Client: A lone histidine sits in a loop beside a largely hydrophobic patch on my target, a Trm112 family protein from Actinomycetes. I have a nanobody designed against that site.

The target sequence is: MVVGLDPQLMEILACPCPQHGKLSSGTAANPEADALTCATCGRSFPVVDGIPVLLLTEALPGTGPEPDQVDGGPGRRREPGSG

The starting nanobody is: EVQLLESGGGLVQAGDSLRLSCAASGRIDSNYLMGWFRQAPGKEREFVAAILWGGGSTYYADSVKGRFTISRDNAKNTVYLQMNSLKPEDTAIYYCAALRLERYPSGRYTINGSYWGQGTQVTVSS

Modelled complex:
């Protein structure tokens, strides 16, 4: 696995999101992806030259909180067609 | 600014041991993660081992756990990689890296800078 990092190393790293969430290997769609994913905000960050790129602007497209959340909380409505 | 100089690479046979050294110039403080990465022909560079300078905690890729040991000598500003039970798949250019950390109030870190050495070749023949 290209992201065969020590679990204790991942424990000391934090997502740059406001919650500073814990990071795990891969993405939700592909656990073997060369990336780390924040357990709190859902953003995935690429690993380049073996180093995680922990910058919000470098999060992989389509990961993380939706800009317009469809249903993450009680009683909220979003875009039409999202229910 | 940090400059890194690797040494100790060479040609060895499977089962042999080899020790790499990485001397850092400039000031290394407790907010650095020092480590080794490697790049085999036709593959992407991958993490091998790291040591947190401040506390001395060590970390390893699964592929090298139990065979490789990272250590440091603070007085010499040097990090070492002891490589035992070498296999042909360990053949690579080994790079020393210094990762500058930023500590959050939670006590966890993000990485906000990196410095690389020039690399040293390790070749393990069968």
């Amino acid at each position: 696995m290209v992201v065969g990092l020590d679990p204790q190393l991942m424990e000391i790293l934090a997502c740059p999101c406001p919650q500073h969430g814990k990071l795990s290997s891969g993405t939700a769609a592909n656990p073997e992806a060369d990336a780390l994913t924040c357990a709190t905000c859902g953003r995935s960050f690429p690993v380049v030259d073996g180093i995680p790129v922990l910058l919000l602007t470098e999060a992989l497209p389509g990961t993380g909180p939706e800009p317009d959340q469809v249903d993450g909380g009680p009683g909220r409505r979003r875009e039409p067609g999202s229910g | 600014e940090v400059q890194l100089l690797e040494s100790g690479g060479g040609l060895v046979q499977a089962g042999d041991s080899l020790r790499l050294s990485c001397a850092a110039s400039g000031r290394i403080d407790s907010n650095y993660l020092m480590g080794w990465f490697r790049q085999a022909p036709g593959k992407e560079r991958e993490f091998v081992a790291a040591i947190l300078w401040g506390g001395g905690s060590t970390y390893y890729a699964d592929s090298v756990k139990g065979r490789f040991t990272i250590s440091r000598d603070n007085a010499k500003n040097t990090v070492y990689l002891q490589m035992n039970s070498l296999k042909p798949e360990d053949t690579a250019i080994y790079y020393c890296a210094a990762l500058r950390l930023e500590r959050y109030p939670s006590g966890r870190y993000t990485i906000n800078g990196s410095y690389w050495g020039q690399g040293t070749q390790v070749t393990v023949s069968s």

Consultant: Every structure and binding effect here, however believable, is computed rather than measured. Numbering runs sequentially along each chain, without an antibody scheme. Mutations are always in the nanobody, and each variant is compared with the baseline, the best design so far.

Client: What about Tyr59 to Val, Tyr109 to Ile and Ile111 to Phe?

Consultant: In CDR2, Tyr59 lies against target Asp6, Gln8, Leu9 and Ile12. In CDR3, Tyr109 forms backbone hydrogen bonds with target Ile12 and Ala14, while Ile111 contacts target Leu13 and Ile51. The combination is predicted to be very damaging. No reliable pose emerges, and the blame cannot be divided.

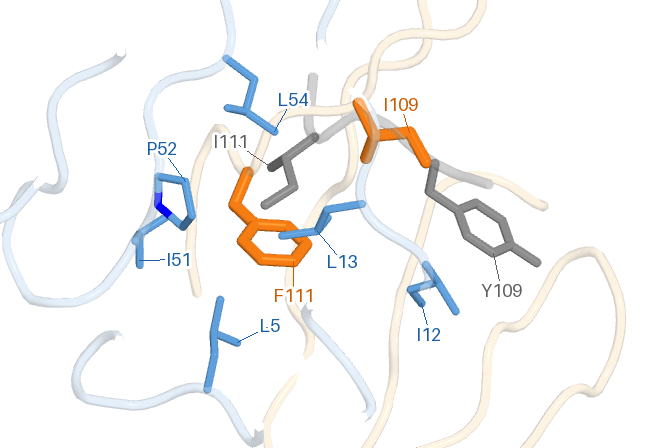
Ile111 to Phe and Tyr109 to Ile near target Ile12, Leu13 and Ile51, with old side chains gray, new ones orange and target residues blue. Only one of the repeated predictions is pictured each time, with dashes for its possible hydrogen bonds; the text follows the consensus of the predictions, so the two can differ.

Client: And Tyr104 to Gln, Arg108 to Met and Tyr109 to Phe?

Consultant: Tyr104 rests on target Ala14 and His20. Arg108 covers target residues 12 to 14 and hydrogen-bonds to the backbone of His20 and Gly21, beside Tyr109's backbone pairing. This set is predicted to be severely harmful. The complex becomes uncertain, perhaps because three neighboring CDR3 supports change together.

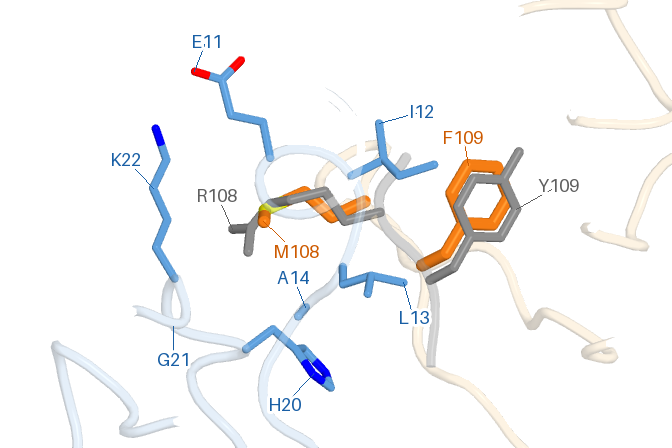
Arg108 to Met and Tyr109 to Phe, with target Ile12, Ala14, His20 and Gly21.

Client: How does Tyr59 to Trp with Leu99 to Ile fare?

Consultant: Tyr59 faces the target's short helix, and Leu99 in CDR3 meets target Ile51. The pair is predicted to be helpful and becomes the baseline. Trp59 covers target Gln8, Leu9 and Ile12, and Ile99 keeps Ile51. Nanobody Tyr60 loses a backbone hydrogen bond to target Asp6, but Leu33, Phe47 and Ile111 gain contacts. The broader ring may suit the helix, though neither mutation is isolated.

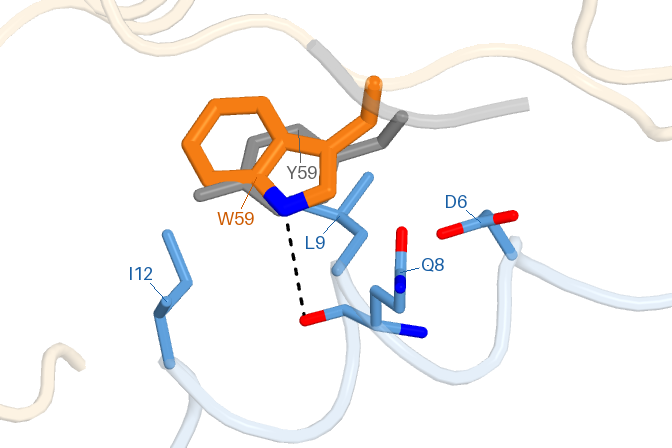
Tyr59 to Trp beside target Asp6, Gln8, Leu9 and Ile12.

Client: What does Arg108 to Tyr do alone?

Consultant: Arg108 now hydrogen-bonds to the target backbone at Leu13, His20 and Gly21, besides lying across residues 12 to 14. The swap is predicted to be harmful. Tyrosine retains target Ile12 and Ala14 but loses Leu13 and those hydrogen bonds, apparently without compensation in this setting.

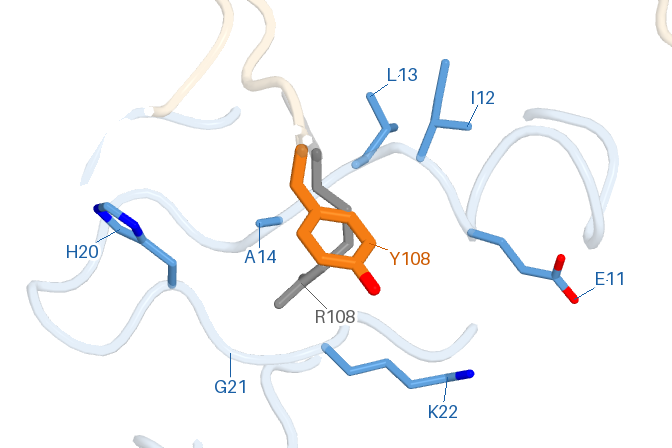
Arg108 to Tyr among target Ile12, Leu13, Ala14, His20 and Gly21.

Client: Suppose we take Leu33 to Ser and Tyr109 to Val.

Consultant: Leu33 in CDR1 touches target Leu9, and Tyr109 leans on target Ile12. Together they are predicted to be highly damaging. Val109 preserves the backbone pairing, but Ser33 leaves Leu9 and the nanobody shifts, with Phe47 losing target Asp6 and Leu9 and Trp59 losing Ile12. The smaller side chains probably loosen the hold on the helix.

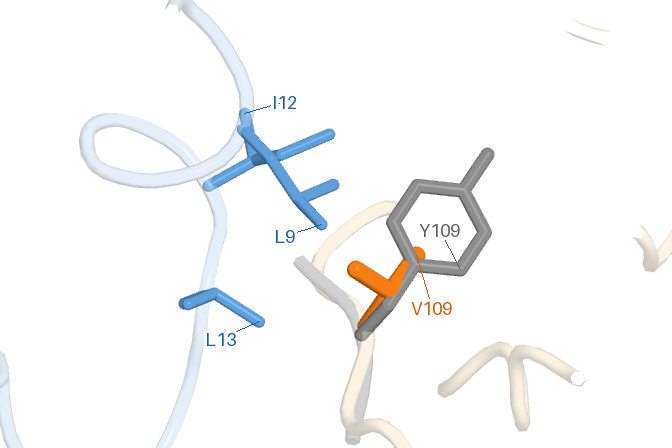
Tyr109 to Val next to target Leu9, Ile12 and Leu13.

Client: And Leu33 to Pro by itself?

Consultant: Leu33's one partner is target Leu9. Proline is predicted to be very harmful, leaving no dependable pose. It has less reach and no backbone NH, so it may both forfeit the contact and disturb the end of CDR1.

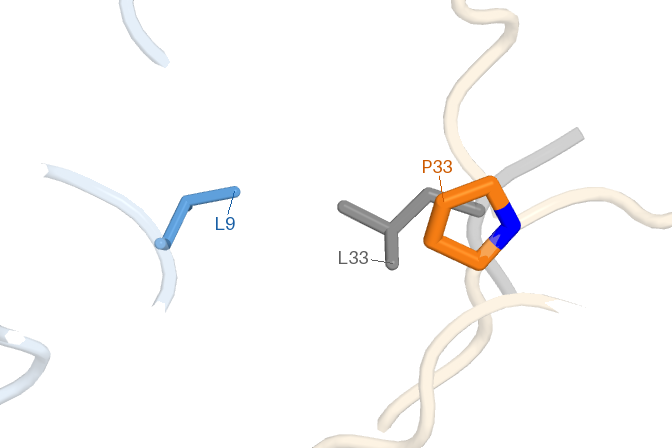
Leu33 to Pro opposite target Leu9.

Client: What of Ile99 to Phe, Tyr109 to Pro and Ile111 to Leu?

Consultant: Ile99 contacts target Ile51, Tyr109 pairs with the target backbone, and Ile111 nestles among target Leu13, Ile51, Pro52 and Leu54. The trio is predicted to be severely damaging, and its placement is unresolved. Proline cannot donate a backbone hydrogen bond, making it a suspect, though the others may contribute.

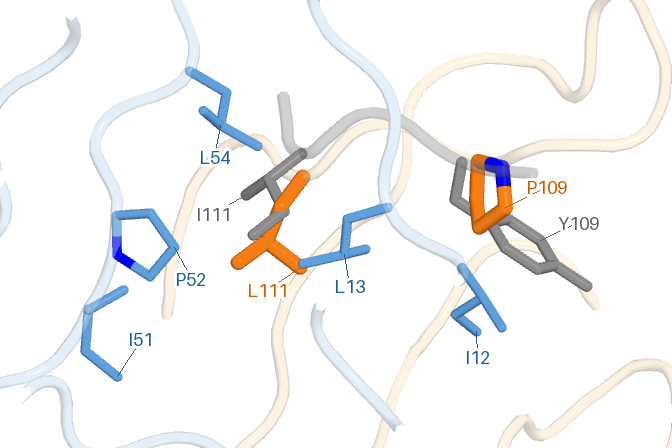
Ile111 to Leu and Tyr109 to Pro, with target Ile12, Leu13, Ile51, Pro52 and Leu54.

Client: How about Ala97 to Gly, Tyr104 to Phe and Ile111 to Ser?

Consultant: Ala97 has no consistent partner, Tyr104 touches target Ala14 and His20, and Ile111 occupies that hydrophobic cluster. This variant is predicted to be strongly harmful. Phe104 adds target Cys15, and Ser111 hydrogen-bonds to the target backbone at Pro52 and Leu54. Those bonds may not repay the lost isoleucine packing, and glycine could also loosen the loop's base.

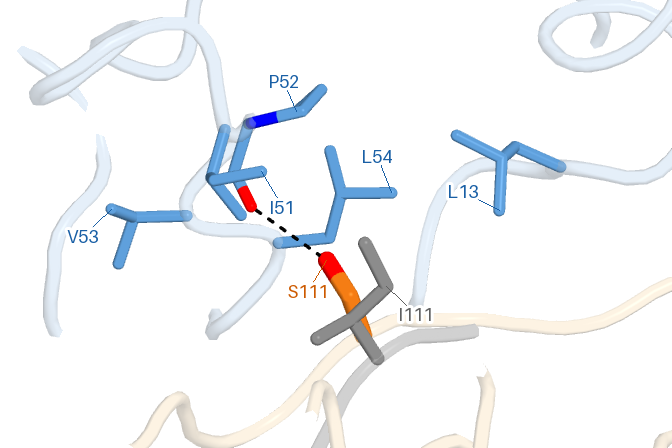
Ile111 to Ser amid target Leu13, Ile51, Pro52 and Leu54.

Client: What follows from Trp59 to Tyr, Ile99 to Leu and Arg100 to Leu?

Consultant: Trp59 covers the target helix, Ile99 meets target Ile51, and Arg100 makes no lasting contact. The change is predicted to be damaging. Nanobody Tyr60 recovers its bond to target Asp6, but Phe47 loses Asp6 and Ile111 loses target Pro52 and Leu54. That largely restores the starting arrangement, which may explain the setback, although Leu100's share is unknown.

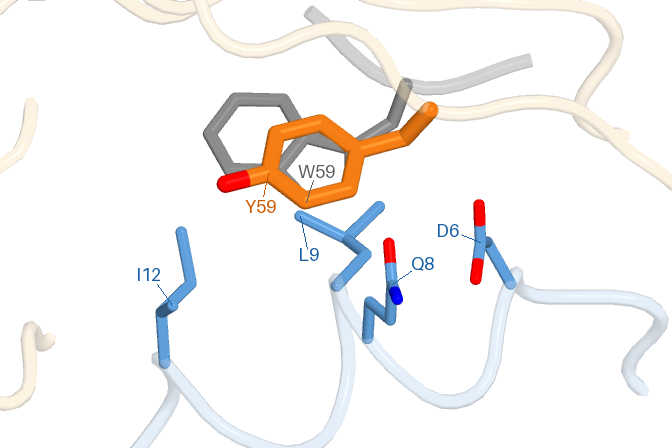
Trp59 to Tyr facing target Asp6, Gln8, Leu9 and Ile12.

Client: And Tyr109 to Leu with Thr110 to Val?

Consultant: Tyr109 contacts target Ile12 and pairs with the backbone, while Thr110 only grazes target Ala14, Pro16 and Leu54. These mutations are predicted to be very damaging. No trustworthy pose results. Leucine could make the same backbone bonds, so the tyrosine side chain may matter, but Val110 clouds that inference.

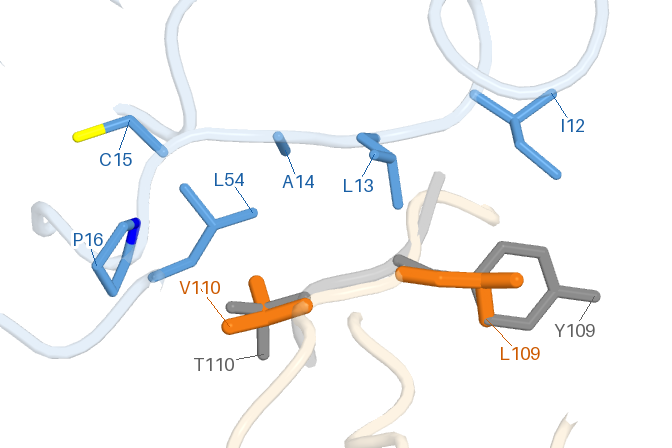
Tyr109 to Leu and Thr110 to Val near target Ile12, Ala14, Pro16 and Leu54.

Client: Consider Tyr104 to Leu, Arg108 to Tyr and Thr110 to Ala.

Consultant: Tyr104 lies on target Ala14 and His20, Arg108 bonds to the target backbone, and Thr110 skims the surface. The combination is predicted to be advantageous, and all three enter the baseline. Leu104 keeps both partners, Tyr108 spans target residues 12 to 14, and Ala110 settles against target Pro16 and Leu54. Nanobody Pro105 and Ser106 reach target His20, and Ile111 gains a backbone hydrogen bond with target Leu54. Smaller side chains may let the loop sit closer. Tyr108 alone was unfavorable, so its effect seems to depend on its neighbors.

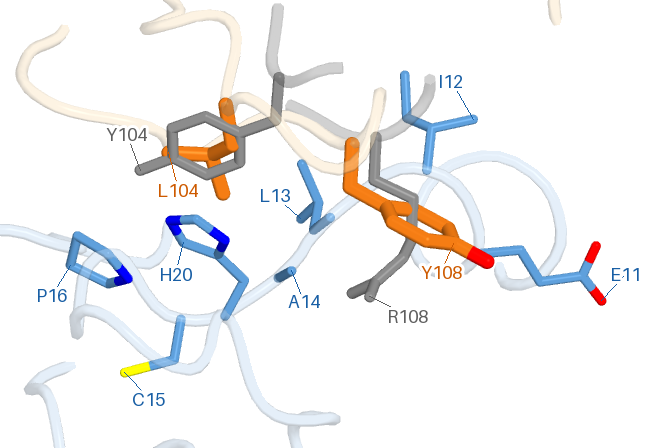
Arg108 to Tyr and Tyr104 to Leu, with target Ile12, Leu13, Ala14 and His20.

Client: What happens with Tyr108 to Trp?

Consultant: Tyr108 rests across target Ile12, Leu13 and Ala14. Tryptophan is predicted to be severely harmful. It loses Leu13, and nanobody Ser106 leaves target His20. The larger ring may unseat the loop, although those small losses hardly explain so large a drop.

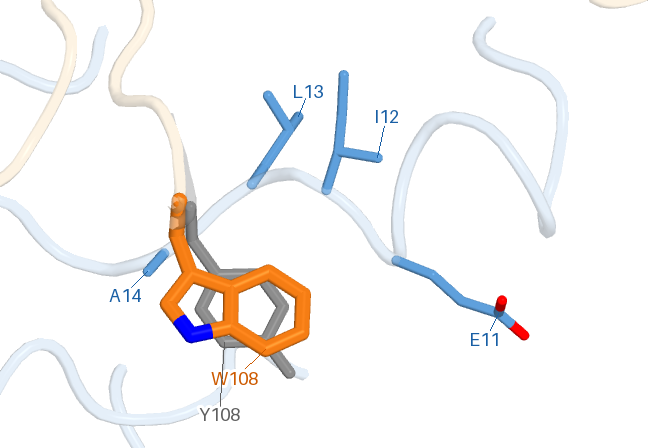
Tyr108 to Trp over target Ile12, Leu13 and Ala14.

Client: And Ile99 to Gln with Ser114 to Asn?

Consultant: Both face target Ile51, Ile99 firmly and Ser114 faintly. The pair is predicted to be highly damaging, with no convincing pose. Polar amides are probably poor partners for that hydrocarbon side chain.

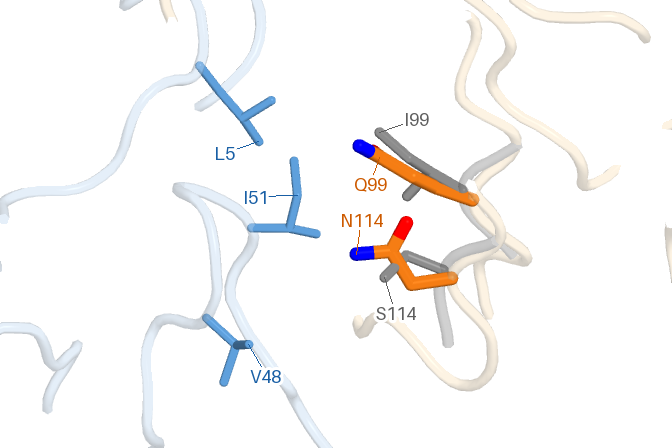
Ile99 to Gln and Ser114 to Asn, laid onto the earlier pose near target Leu5, Val48 and Ile51.

Client: What about Ile99 to Pro, Ile111 to Val and Asn112 to Phe?

Consultant: Their respective target partners are Ile51; Leu13, Ile51, Pro52 and the Leu54 backbone; and Leu55. This set is predicted to be very harmful. The pose moves, Pro99 and Phe112 make no stable contact, and Val111 keeps only Leu13 and Pro52. Releasing Ile51 and the backbone bond together plausibly weakens this side of the interface.

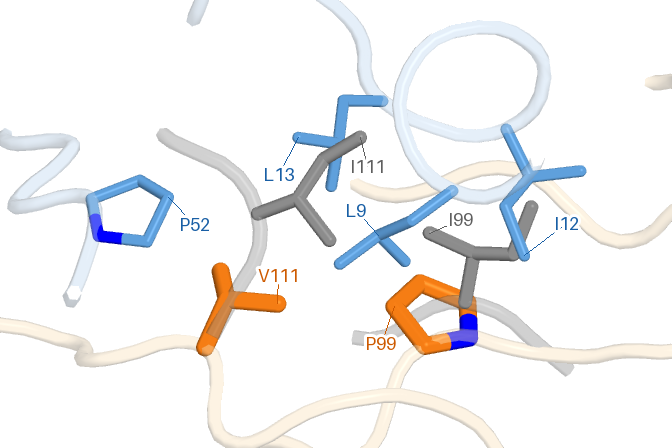
Ile111 to Val and Ile99 to Pro, with the old binder laid onto the new pose near target Leu13 and Pro52.

Client: How do Leu33 to Tyr, Ala50 to Ser and Leu104 to Trp fare?

Consultant: Leu33 contacts target Leu9, which Ala50 in CDR2 just brushes, and Leu104 lies on target Ala14 and His20. They are predicted to be strongly damaging. The nanobody finds no reliable position, possibly because two bulkier rings crowd the interface.

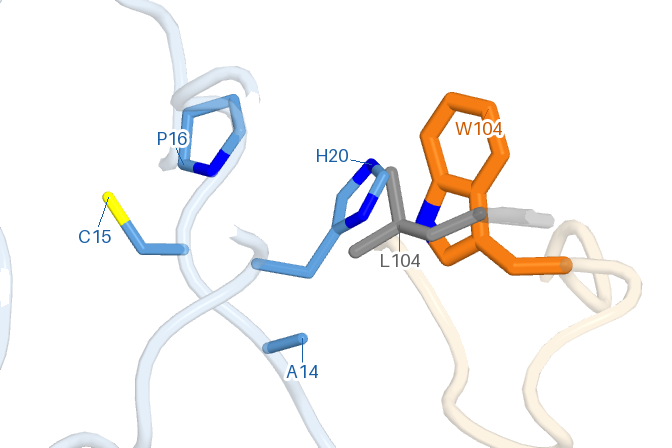
Leu104 to Trp beside target Ala14, Cys15, Pro16 and His20.

Client: And Ile111 to Tyr alone?

Consultant: Ile111 fits against target Leu13, Ile51 and Pro52, its backbone bonded to Leu54. Tyrosine is predicted to be severely damaging. No credible complex forms, which suggests that this hydrophobic recess cannot take a large ring with a polar tip.

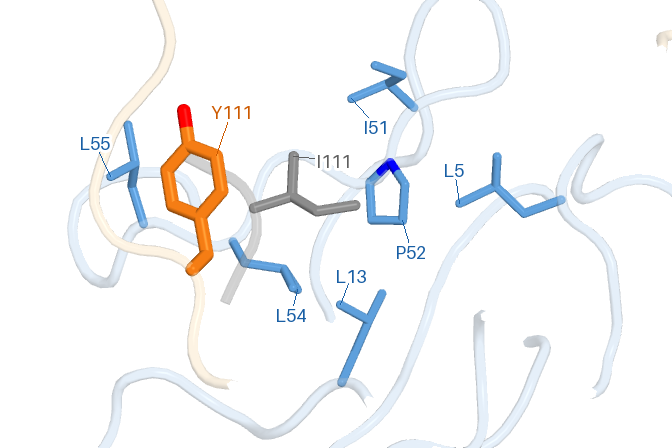
Ile111 to Tyr among target Leu13, Ile51, Pro52 and Leu54.

Client: What does Ile99 to Leu do on its own?

Consultant: Ile99 touches only target Ile51. Restoring leucine is predicted to be helpful, so it joins the baseline. Leu99 keeps that partner, while nanobody Ser106 loses target His20 and Ile111 loses target Ile51, so contacts do not explain the gain. It does hint that Trp59 drove the earlier paired improvement, though the background has changed.

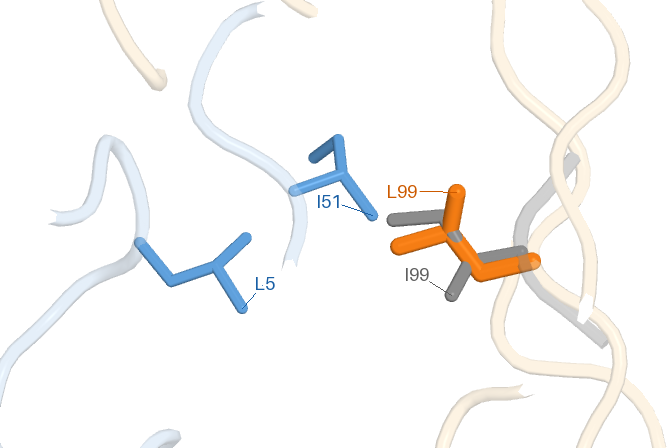
Ile99 to Leu next to target Leu5 and Ile51.

Client: Take Ala50 to Ile, Tyr108 to Val and Asn112 to Met.

Consultant: Ala50 scarcely reaches target Leu9, Tyr108 covers target Ile12 and Ala14, and Asn112 meets target Leu55. The trio is predicted to be highly harmful. All three keep their partners, but as Ile50 presses on Leu9, nanobody Phe47 loses it, and nanobody Asp62 approaches target Asp6. Crowding, charge repulsion or the missing ring could each contribute.

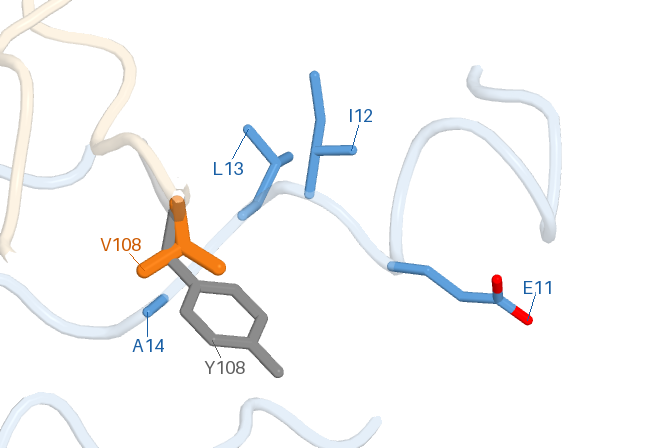
Tyr108 to Val near target Ile12, Leu13 and Ala14.

Client: And Leu104 to Met?

Consultant: Leu104 sits against target Ala14 and His20. Methionine is predicted to be harmful. It keeps both and adds target Pro16, so the contacts do not account for the loss, though a more flexible side chain may cost more to hold still.

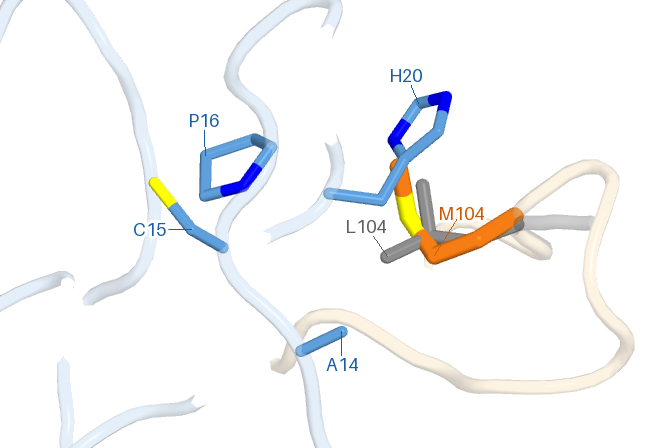
Leu104 to Met with target Ala14, Pro16 and His20.

Client: Which design comes out best overall?

Consultant: The one carrying Tyr59 to Trp, Tyr104 to Leu, Arg108 to Tyr and Thr110 to Ala, with the original Leu99 restored. It is predicted to bind far better than the start, through a confidently modelled interface.

Its sequence is: EVQLLESGGGLVQAGDSLRLSCAASGRIDSNYLMGWFRQAPGKEREFVAAILWGGGSTWYADSVKGRFTISRDNAKNTVYLQMNSLKPEDTAIYYCAALRLERLPSGYYAINGSYWGQGTQVTVSS

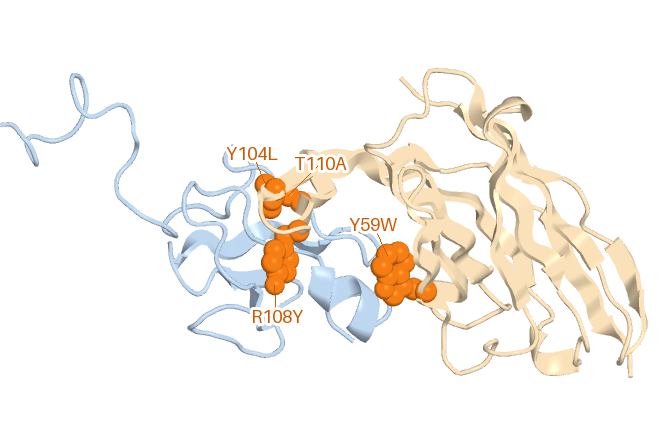
The whole final complex, with the target pale blue, the binder pale orange and side chains that differ from the start as orange spheres.

Client: So what does this target want from a binder?

Consultant: The predictions favor closely fitted hydrophobic side chains around a CDR3 backbone that pairs with the target's. Against the target helix, they favor nanobody Trp59, with Leu33 and framework Phe47 on target Leu9. Target Ile51 suits Leu99, flanked by framework Phe37 and Trp116.

Nanobody Tyr109 bonds to the backbone of target Ile12 and Ala14, and Ile111 to that of Leu54 while contacting Leu13. Every variant altering either position fared far worse, though usually with other mutations present. Leu104, Tyr108 and a small Ala110 are favored as a set, covering target Ile12, Ala14, Pro16, His20 and Leu54.

The predictions argue against proline at nanobody position 33, methionine at 104, tryptophan at 108 and tyrosine at 111, and more tentatively against polar groups facing target Ile51. Extra contacts or hydrogen bonds are no guarantee of better predicted binding, because the fit of the whole loop seems to matter more.